# Substitutions in a nanobody against a molybdopterin synthase sulfur carrier subunit

The starting design was a nanobody modelled against the sulfur carrier subunit of molybdopterin synthase from Bacteroidota. All structures and binding outcomes here were predicted by a model, not measured.

Target: MPTLIIPTPLRKFTDSQGTFSAPADTVKSLLASLAEAHPGLKPHLFEDSGALRSFIRVYVGDEDIHALQGEDTPLDGRDDVSIIPAIAGGVGRSIL

Starting nanobody, numbered sequentially: EVQLVESGGGLVQAGGSLRLSCVASGITFGSTITAWYRQPPGNERDWVATIGDGDTSYADSVKGRFTVSRDNAKNTLYLQMNSLEPEDTATYYCWDMINDIWGQGTLVTVSS

Predicted starting complex, target first:
């Protein structure tokens, strides 16, 4: 099963668990399984449309899914998926 | 030290309006993702609204009535609450997602 790595600030919504694993063929299905298991994350990950929020970046290994197939990026049981809220953290101000 | 301080709560009649403020010190709101939560008496905290880098979102129960905004010059987060209902009675908190910091809360009571 692929493994999703939970960023520290969001672990309050996952019973303090740093990882989540579920059967999933794509990034989209893994994220949907996470939001179903931990509903408190849903408003912080997804817009009402179901799309990822603009401040959420998702990686498969060290590759941003924008460089892959987006949410349709296929997963296998050895893949690590990371959620990263806001690229900048404290740096976004200097980019703008 | 990092602090978030909410203000603007009070007693208001149903159909009324309030504007809540959350002033930050020790962080700059323009570089973080912030949210409003509320805790009705005897209940858990519920998400209300989120604002990030150009992205806003709202709970279904408040859409069309509440507006989140941010004034970076004043380092202040706002929640404009219109058409208030008794079910909006709660302590309202601001939350900074990146630094995982909460304010102390401001009480809003909506009477019928």

In CDR1, S31 touched target G90, and I33 lay against target F55, P85 and A86. In CDR2, T50 also met target F55, while D55 and S57 made polar contacts around target R53. CDR3 set W95, M97 and I98 against a patch formed by target L10, F13, H44 and P85, and D100 paired with target K12. Framework Y37 and W47 met target H44 and P43, respectively.

Each mutant was compared with the parent, the best design up to that point.

## 1. I33M, D55N, S57D

With I33M, D55N and S57D, the mutant was less likely to bind, by the model. It had no reliable pose, so only the old contacts offered clues. D55N removed the charge that had paired with target R53, and S57D put an acid near target E47 and D48. Either may have hurt, as may the more flexible methionine.

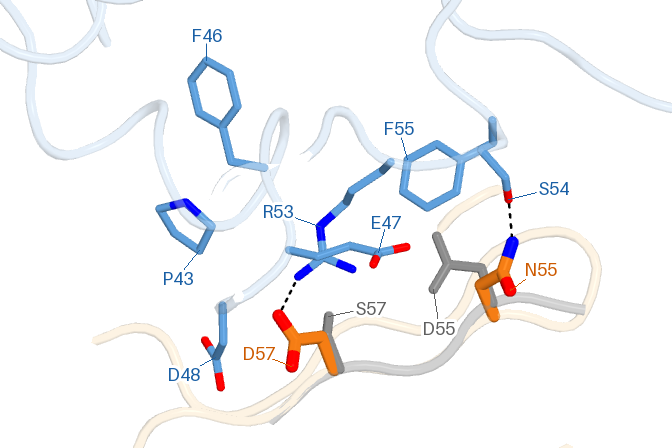
D55N and S57D near target E47, D48 and R53, with old side chains gray, new ones orange and target residues blue. The close-ups each come from a single predicted structure, whose polar contacts are dashed; only those that persist from model to model count as bonds in the text.

## 2. I33T, S57A, M97F

The model rated I33T, S57A and M97F together as less likely to bind and could not place the mutant confidently. Alanine could not keep S57's hydrogen bond to target R53, threonine offered less nonpolar surface than I33, and a rigid ring may have fitted poorly where M97 had met target L10, H44 and P85.

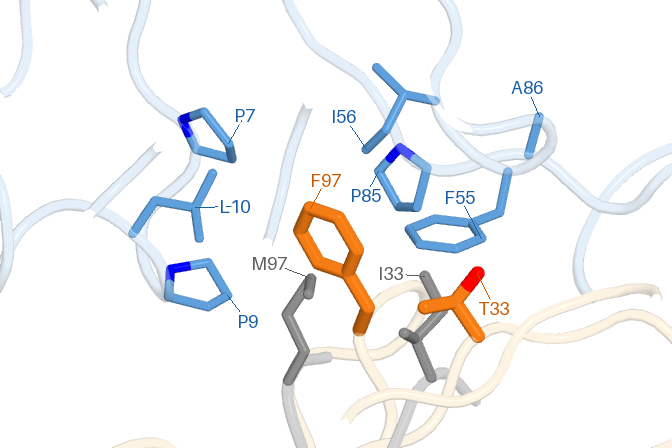
M97F and I33T with target L10, F55, P85 and A86.

## 3. S31R, I33L

S31R with I33L left the predicted likelihood of binding about unchanged. The pose shifted: R31 lay against target I87 instead of G90, and L33 moved to target H44. Binder Y37 gained contact with target F13, but D55 lost its hydrogen bonds to target S54. Gains and losses may have cancelled, and the starting design remained the parent.

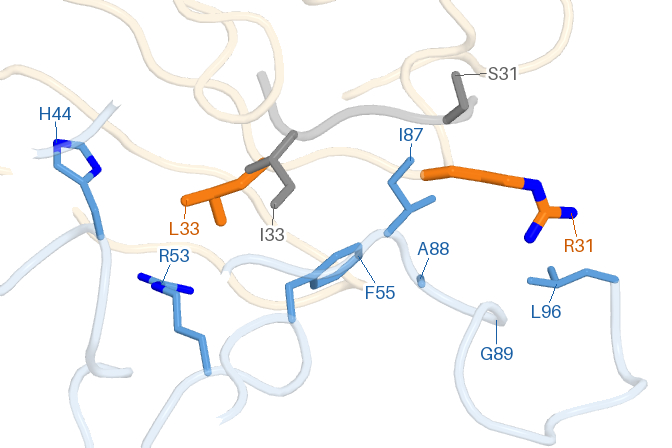
I33L and S31R with target H44, F55 and I87.

## 4. D53Q, D100T

Combining D53Q and D100T made binding less likely, by the model, and left the pose uncertain. Binder D53 had only grazed target S54, whereas D100 had formed a salt bridge with target K12. Neutral threonine could not keep that pairing, making it the more obvious suspect.

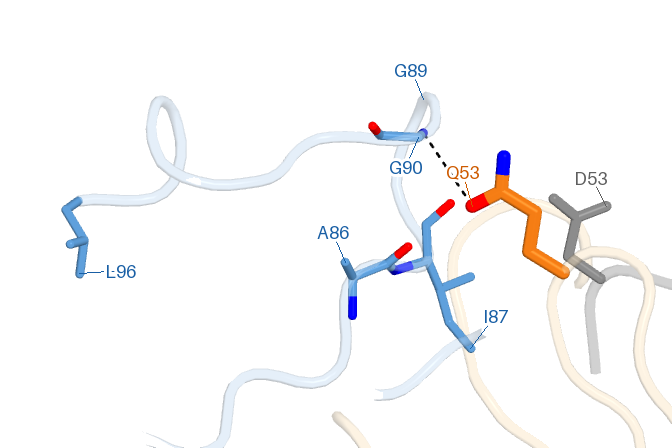
D53Q with target A86, I87, G89 and G90.

## 5. T28V, D55F

The T28V, D55F mutant was predicted to be less likely to bind, with no dependable pose. T28 had made no lasting contact. Binder D55 had sat near the like charge of target E47, but phenylalanine gave up its salt bridge to target R53 and side-chain hydrogen bonding to S54, probably too high a price for relieving that repulsion.

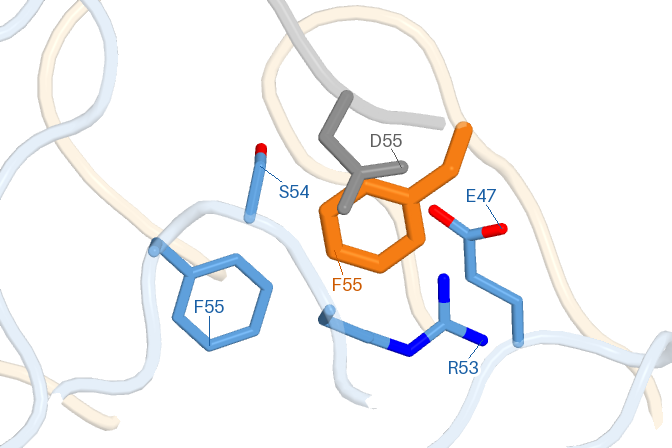
D55F with target E47, R53, S54 and F55.

## 6. G30S, S31T, I33E

G30S, S31T and I33E made the nanobody far more likely to bind, by the model. In a shifted pose, T31 rested on target A88 and joined it in a backbone-to-backbone hydrogen bond. E33 left target P85 and A86, hydrogen-bonded to H44 and kept contact with F55, while binder S30 barely reached the target.

Binder T50 and D53 also gained hydrogen bonds, to the target's P43 backbone and S54 respectively, although T50 and D55 lost contact with target F55. Glutamate plausibly suited the site because its carbon chain can lie against a ring while its tip accepts a hydrogen bond. All three substitutions were carried forward.

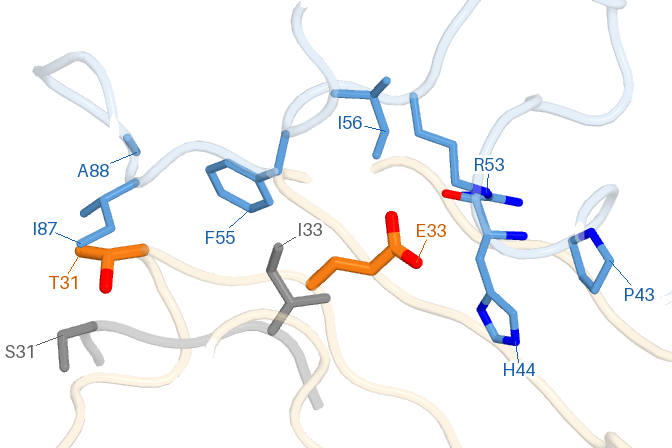
I33E and S31T with target H44, F55 and A88.

## 7. T32V, T56I

Adding T32V and T56I gave a mutant the model judged more likely to bind, and it became the parent. T32 had only brushed target F55; valine, similar in shape but nonpolar, settled against target I87. Binder position 56 stayed marginal to target D48 and R53, so the new hydrophobic contact seemed the likelier cause.

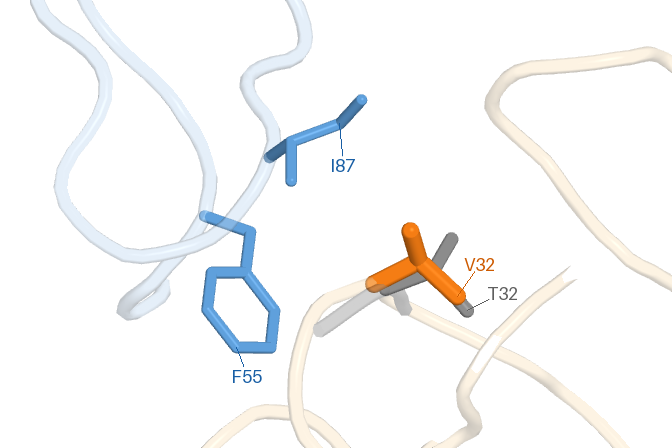
T32V with target F55 and I87.

## 8. E33L, G52A, M97L

Binding became far less likely, by the model, with E33L, G52A and M97L. No trustworthy pose emerged. Leucine removed E33's polar tip beside target H44, alanine added bulk near target S54 and F55, and M97L reshaped a side chain touching target L10, I56 and P85. Their effects could not be separated.

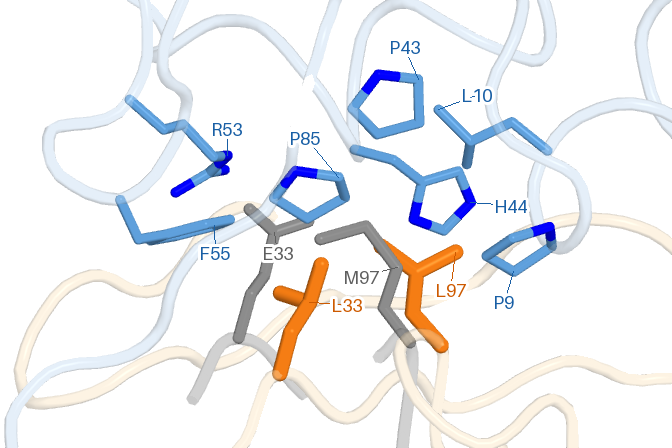
M97L and E33L with target L10, H44, F55 and P85.

## 9. T31Y, D100Q

The mutant carrying T31Y and D100Q was much less likely to bind in the prediction, which found no convincing pose. Tyrosine may have crowded the close backbone pairing between T31 and target A88. Glutamine removed the charge of D100, which had touched target P9 and paired with K12.

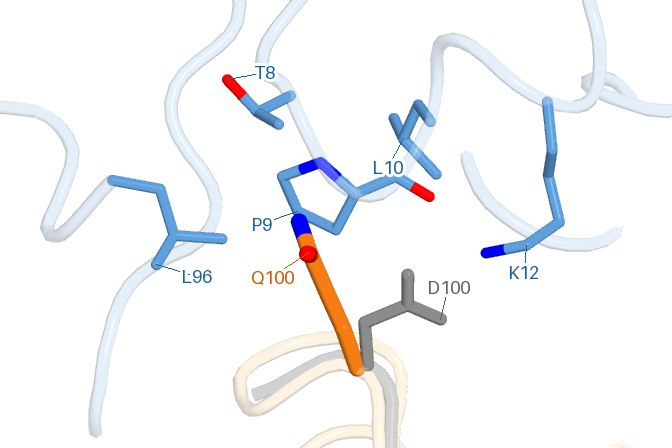
D100Q, laid onto the parent's pose, with target P9 and K12.

## 10. I98V, N99R

I98V and N99R raised the modelled likelihood of binding, and both were kept. The smaller V98 retained contact with target P85 and I87 but no longer reached target A86 or I95. R99 just grazed target I87, where N99 had made no steady contact. These contacts did not explain the gain.

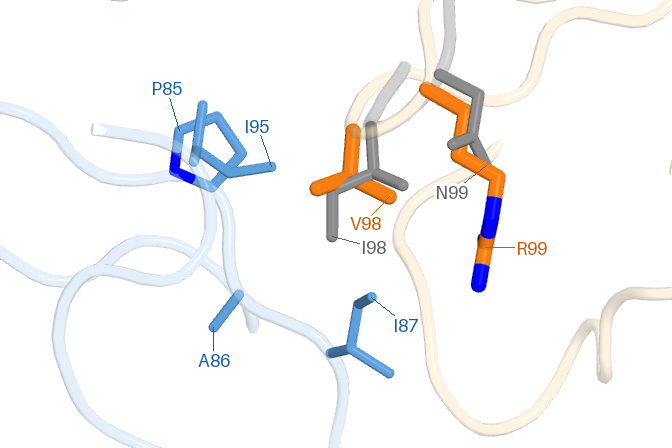
I98V and N99R with target P85, A86, I87 and I95.

## 11. T31L, E33L

By the model, T31L with E33L was far less likely to bind. L31 kept the backbone hydrogen bond to target A88 but lost the packing there. L33 lay against target R53 and F55, without E33's hydrogen bond to H44. Binder V32, T50 and D53 also lost contacts. Leucine at 33 had been tolerated in mutant 3, so its cost probably depended on the pose and neighbouring residues.

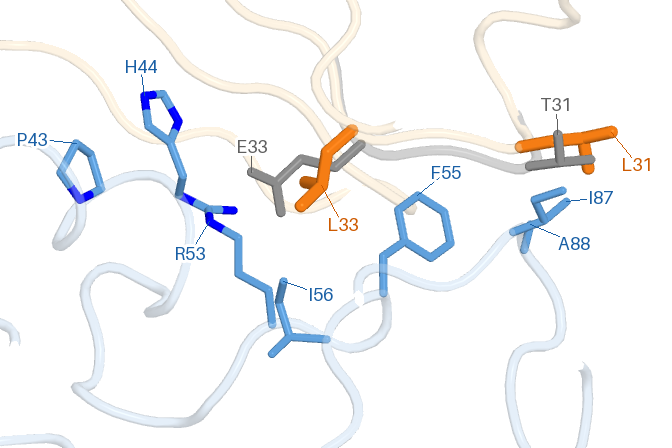
E33L and T31L with target H44, R53, F55 and A88.

## 12. T28I, F29L, M97L

T28I, F29L and M97L yielded a nanobody more likely to bind, by the model, and it replaced the parent. Positions 28 and 29 made no steady target contact before or after. L97 kept target L10 and P85 and exchanged I56 for H44. Leucine may have fitted better, or CDR1 may have changed indirectly. Either way, M97L alone seemed unlikely to explain mutant 8.

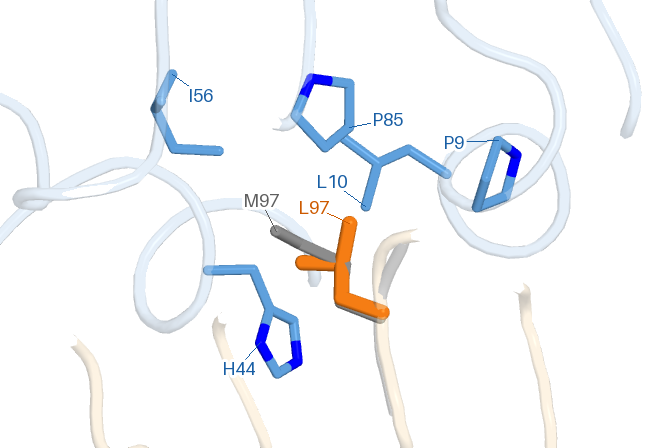
M97L with target L10, H44, I56 and P85.

## 13. A35Y, S57G, D100E

With A35Y, S57G and D100E, the model found binding much less likely and settled on no firm pose. A35 had barely met target H44, where tyrosine may have been too large. Glycine gave up the hydroxyl of S57, which had hydrogen-bonded to target D48 and R53. E100 kept its charge, but its extra length may have misaligned it with target K12.

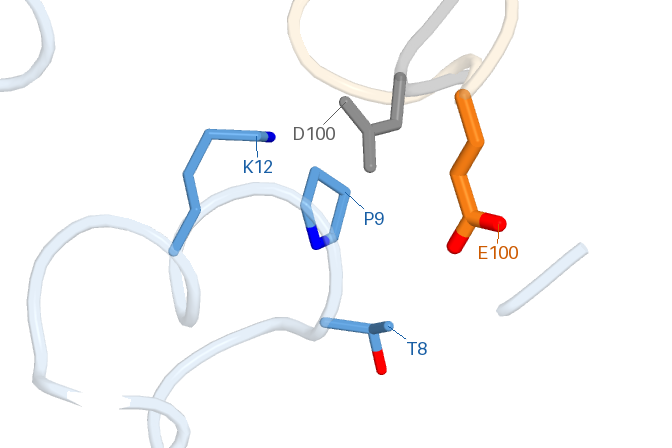
D100E, laid onto the parent's pose, with target T8, P9 and K12.

## 14. T31I, E33Y

The T31I, E33Y mutant was far less likely to bind, according to the model. I31 kept the backbone bond to target A88 but leaned on I87, which binder V32 no longer touched. Y33 met target F55 and lost H44. As in mutant 11, binder T50 and D53 lost hydrogen bonds, suggesting that the T31 and E33 pair helped seat CDR2. A new contact between binder W102 and target K12 did not compensate.

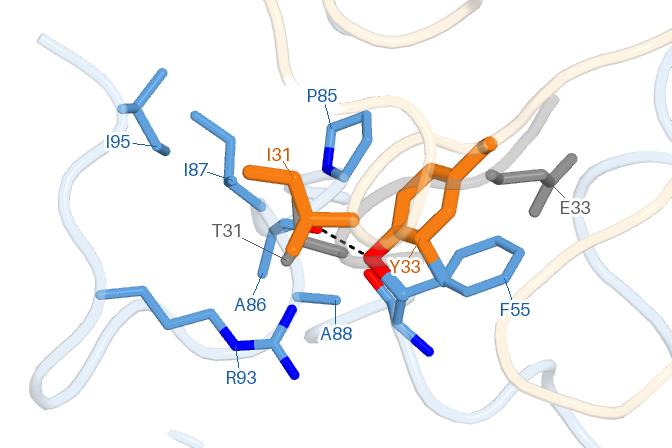
E33Y and T31I with target F55, I87 and A88.

## 15. G52P, D53S

G52P and D53S sharply lowered the predicted likelihood of binding. P52 only skimmed target F55, much as glycine had. S53 still lay against that ring but lacked D53's backbone hydrogen bond to target S54. Binder D55 lost its salt bridge to target R53, and V32 left target I87. Proline's restricted backbone may have distorted CDR2.

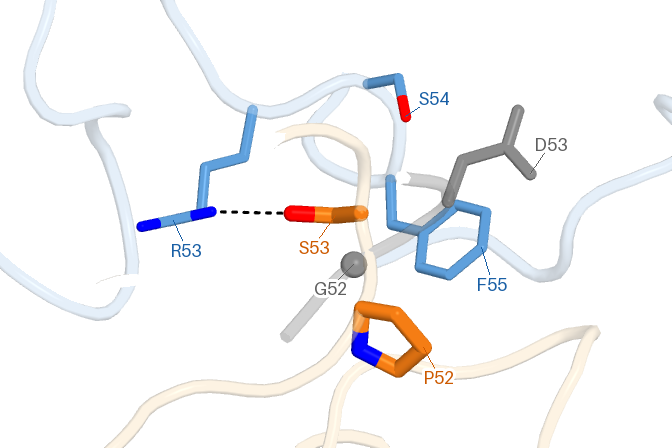
D53S and G52P with target R53, S54 and F55.

## 16. D55Y, S57Y

For D55Y with S57Y, the model's verdict was far less likely to bind, with the pose unresolved. Binder D55 had paired with target R53 and hydrogen-bonded to S54, while S57 had linked target D48 and R53. Two large rings probably could not reproduce this compact polar network.

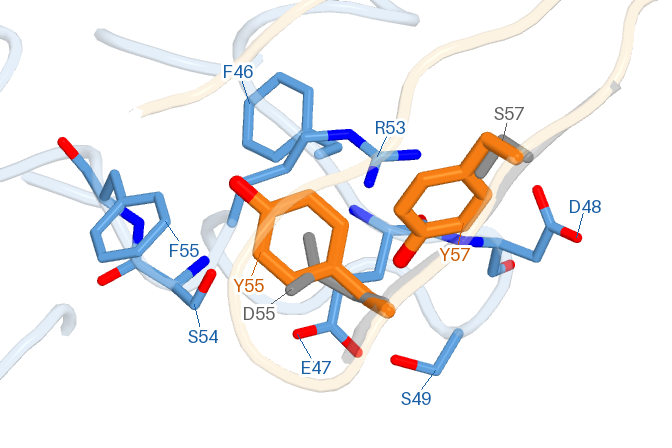
D55Y and S57Y, laid onto the parent's pose, with target E47, D48, R53 and S54.

## The final design and what the target wants

The best design was mutant 12, which combined the substitutions of mutants 6, 7, 10 and 12. By the model, it was far more likely to bind than the start, and its interface was confidently predicted.

Final nanobody: EVQLVESGGGLVQAGGSLRLSCVASGIILSTVETAWYRQPPGNERDWVATIGDGDISYADSVKGRFTVSRDNAKNTLYLQMNSLEPEDTATYYCWDLVRDIWGQGTLVTVSS

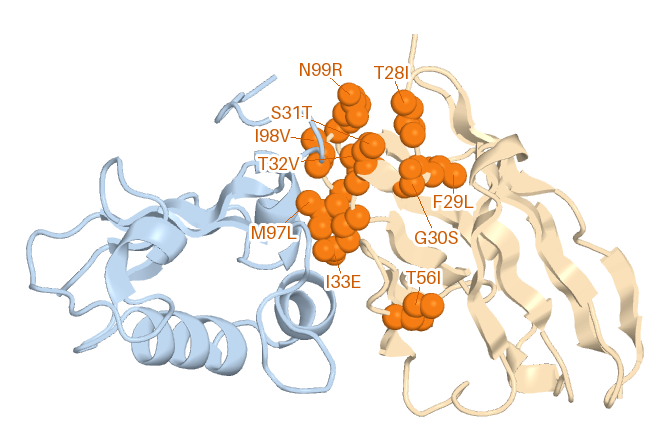
The whole final complex, with the target pale blue, the binder pale orange and side chains that differ from the start as orange spheres.

No substitution was tested alone, so these preferences are inferences. In CDR1, the predictions favored a small threonine at 31 against target A88, a nonpolar valine at 32 against I87, and glutamate at 33 hydrogen-bonding to H44. In CDR3, they favored aliphatic L97 and V98 around target L10, P85 and I87, and aspartate at 100 facing K12. Binder Y37, W47, T50 and W95 supported the interface around target F13, P43 and H44 but were never varied.

In CDR2, the predictions favored keeping G52 and the short polar D53, D55 and S57 along target D48, R53, S54 and F55. They disfavored combinations that changed binder D55, S57 or D100, replaced G52, or put larger hydrophobic residues at 31 and 33 once T31 and E33 were in place.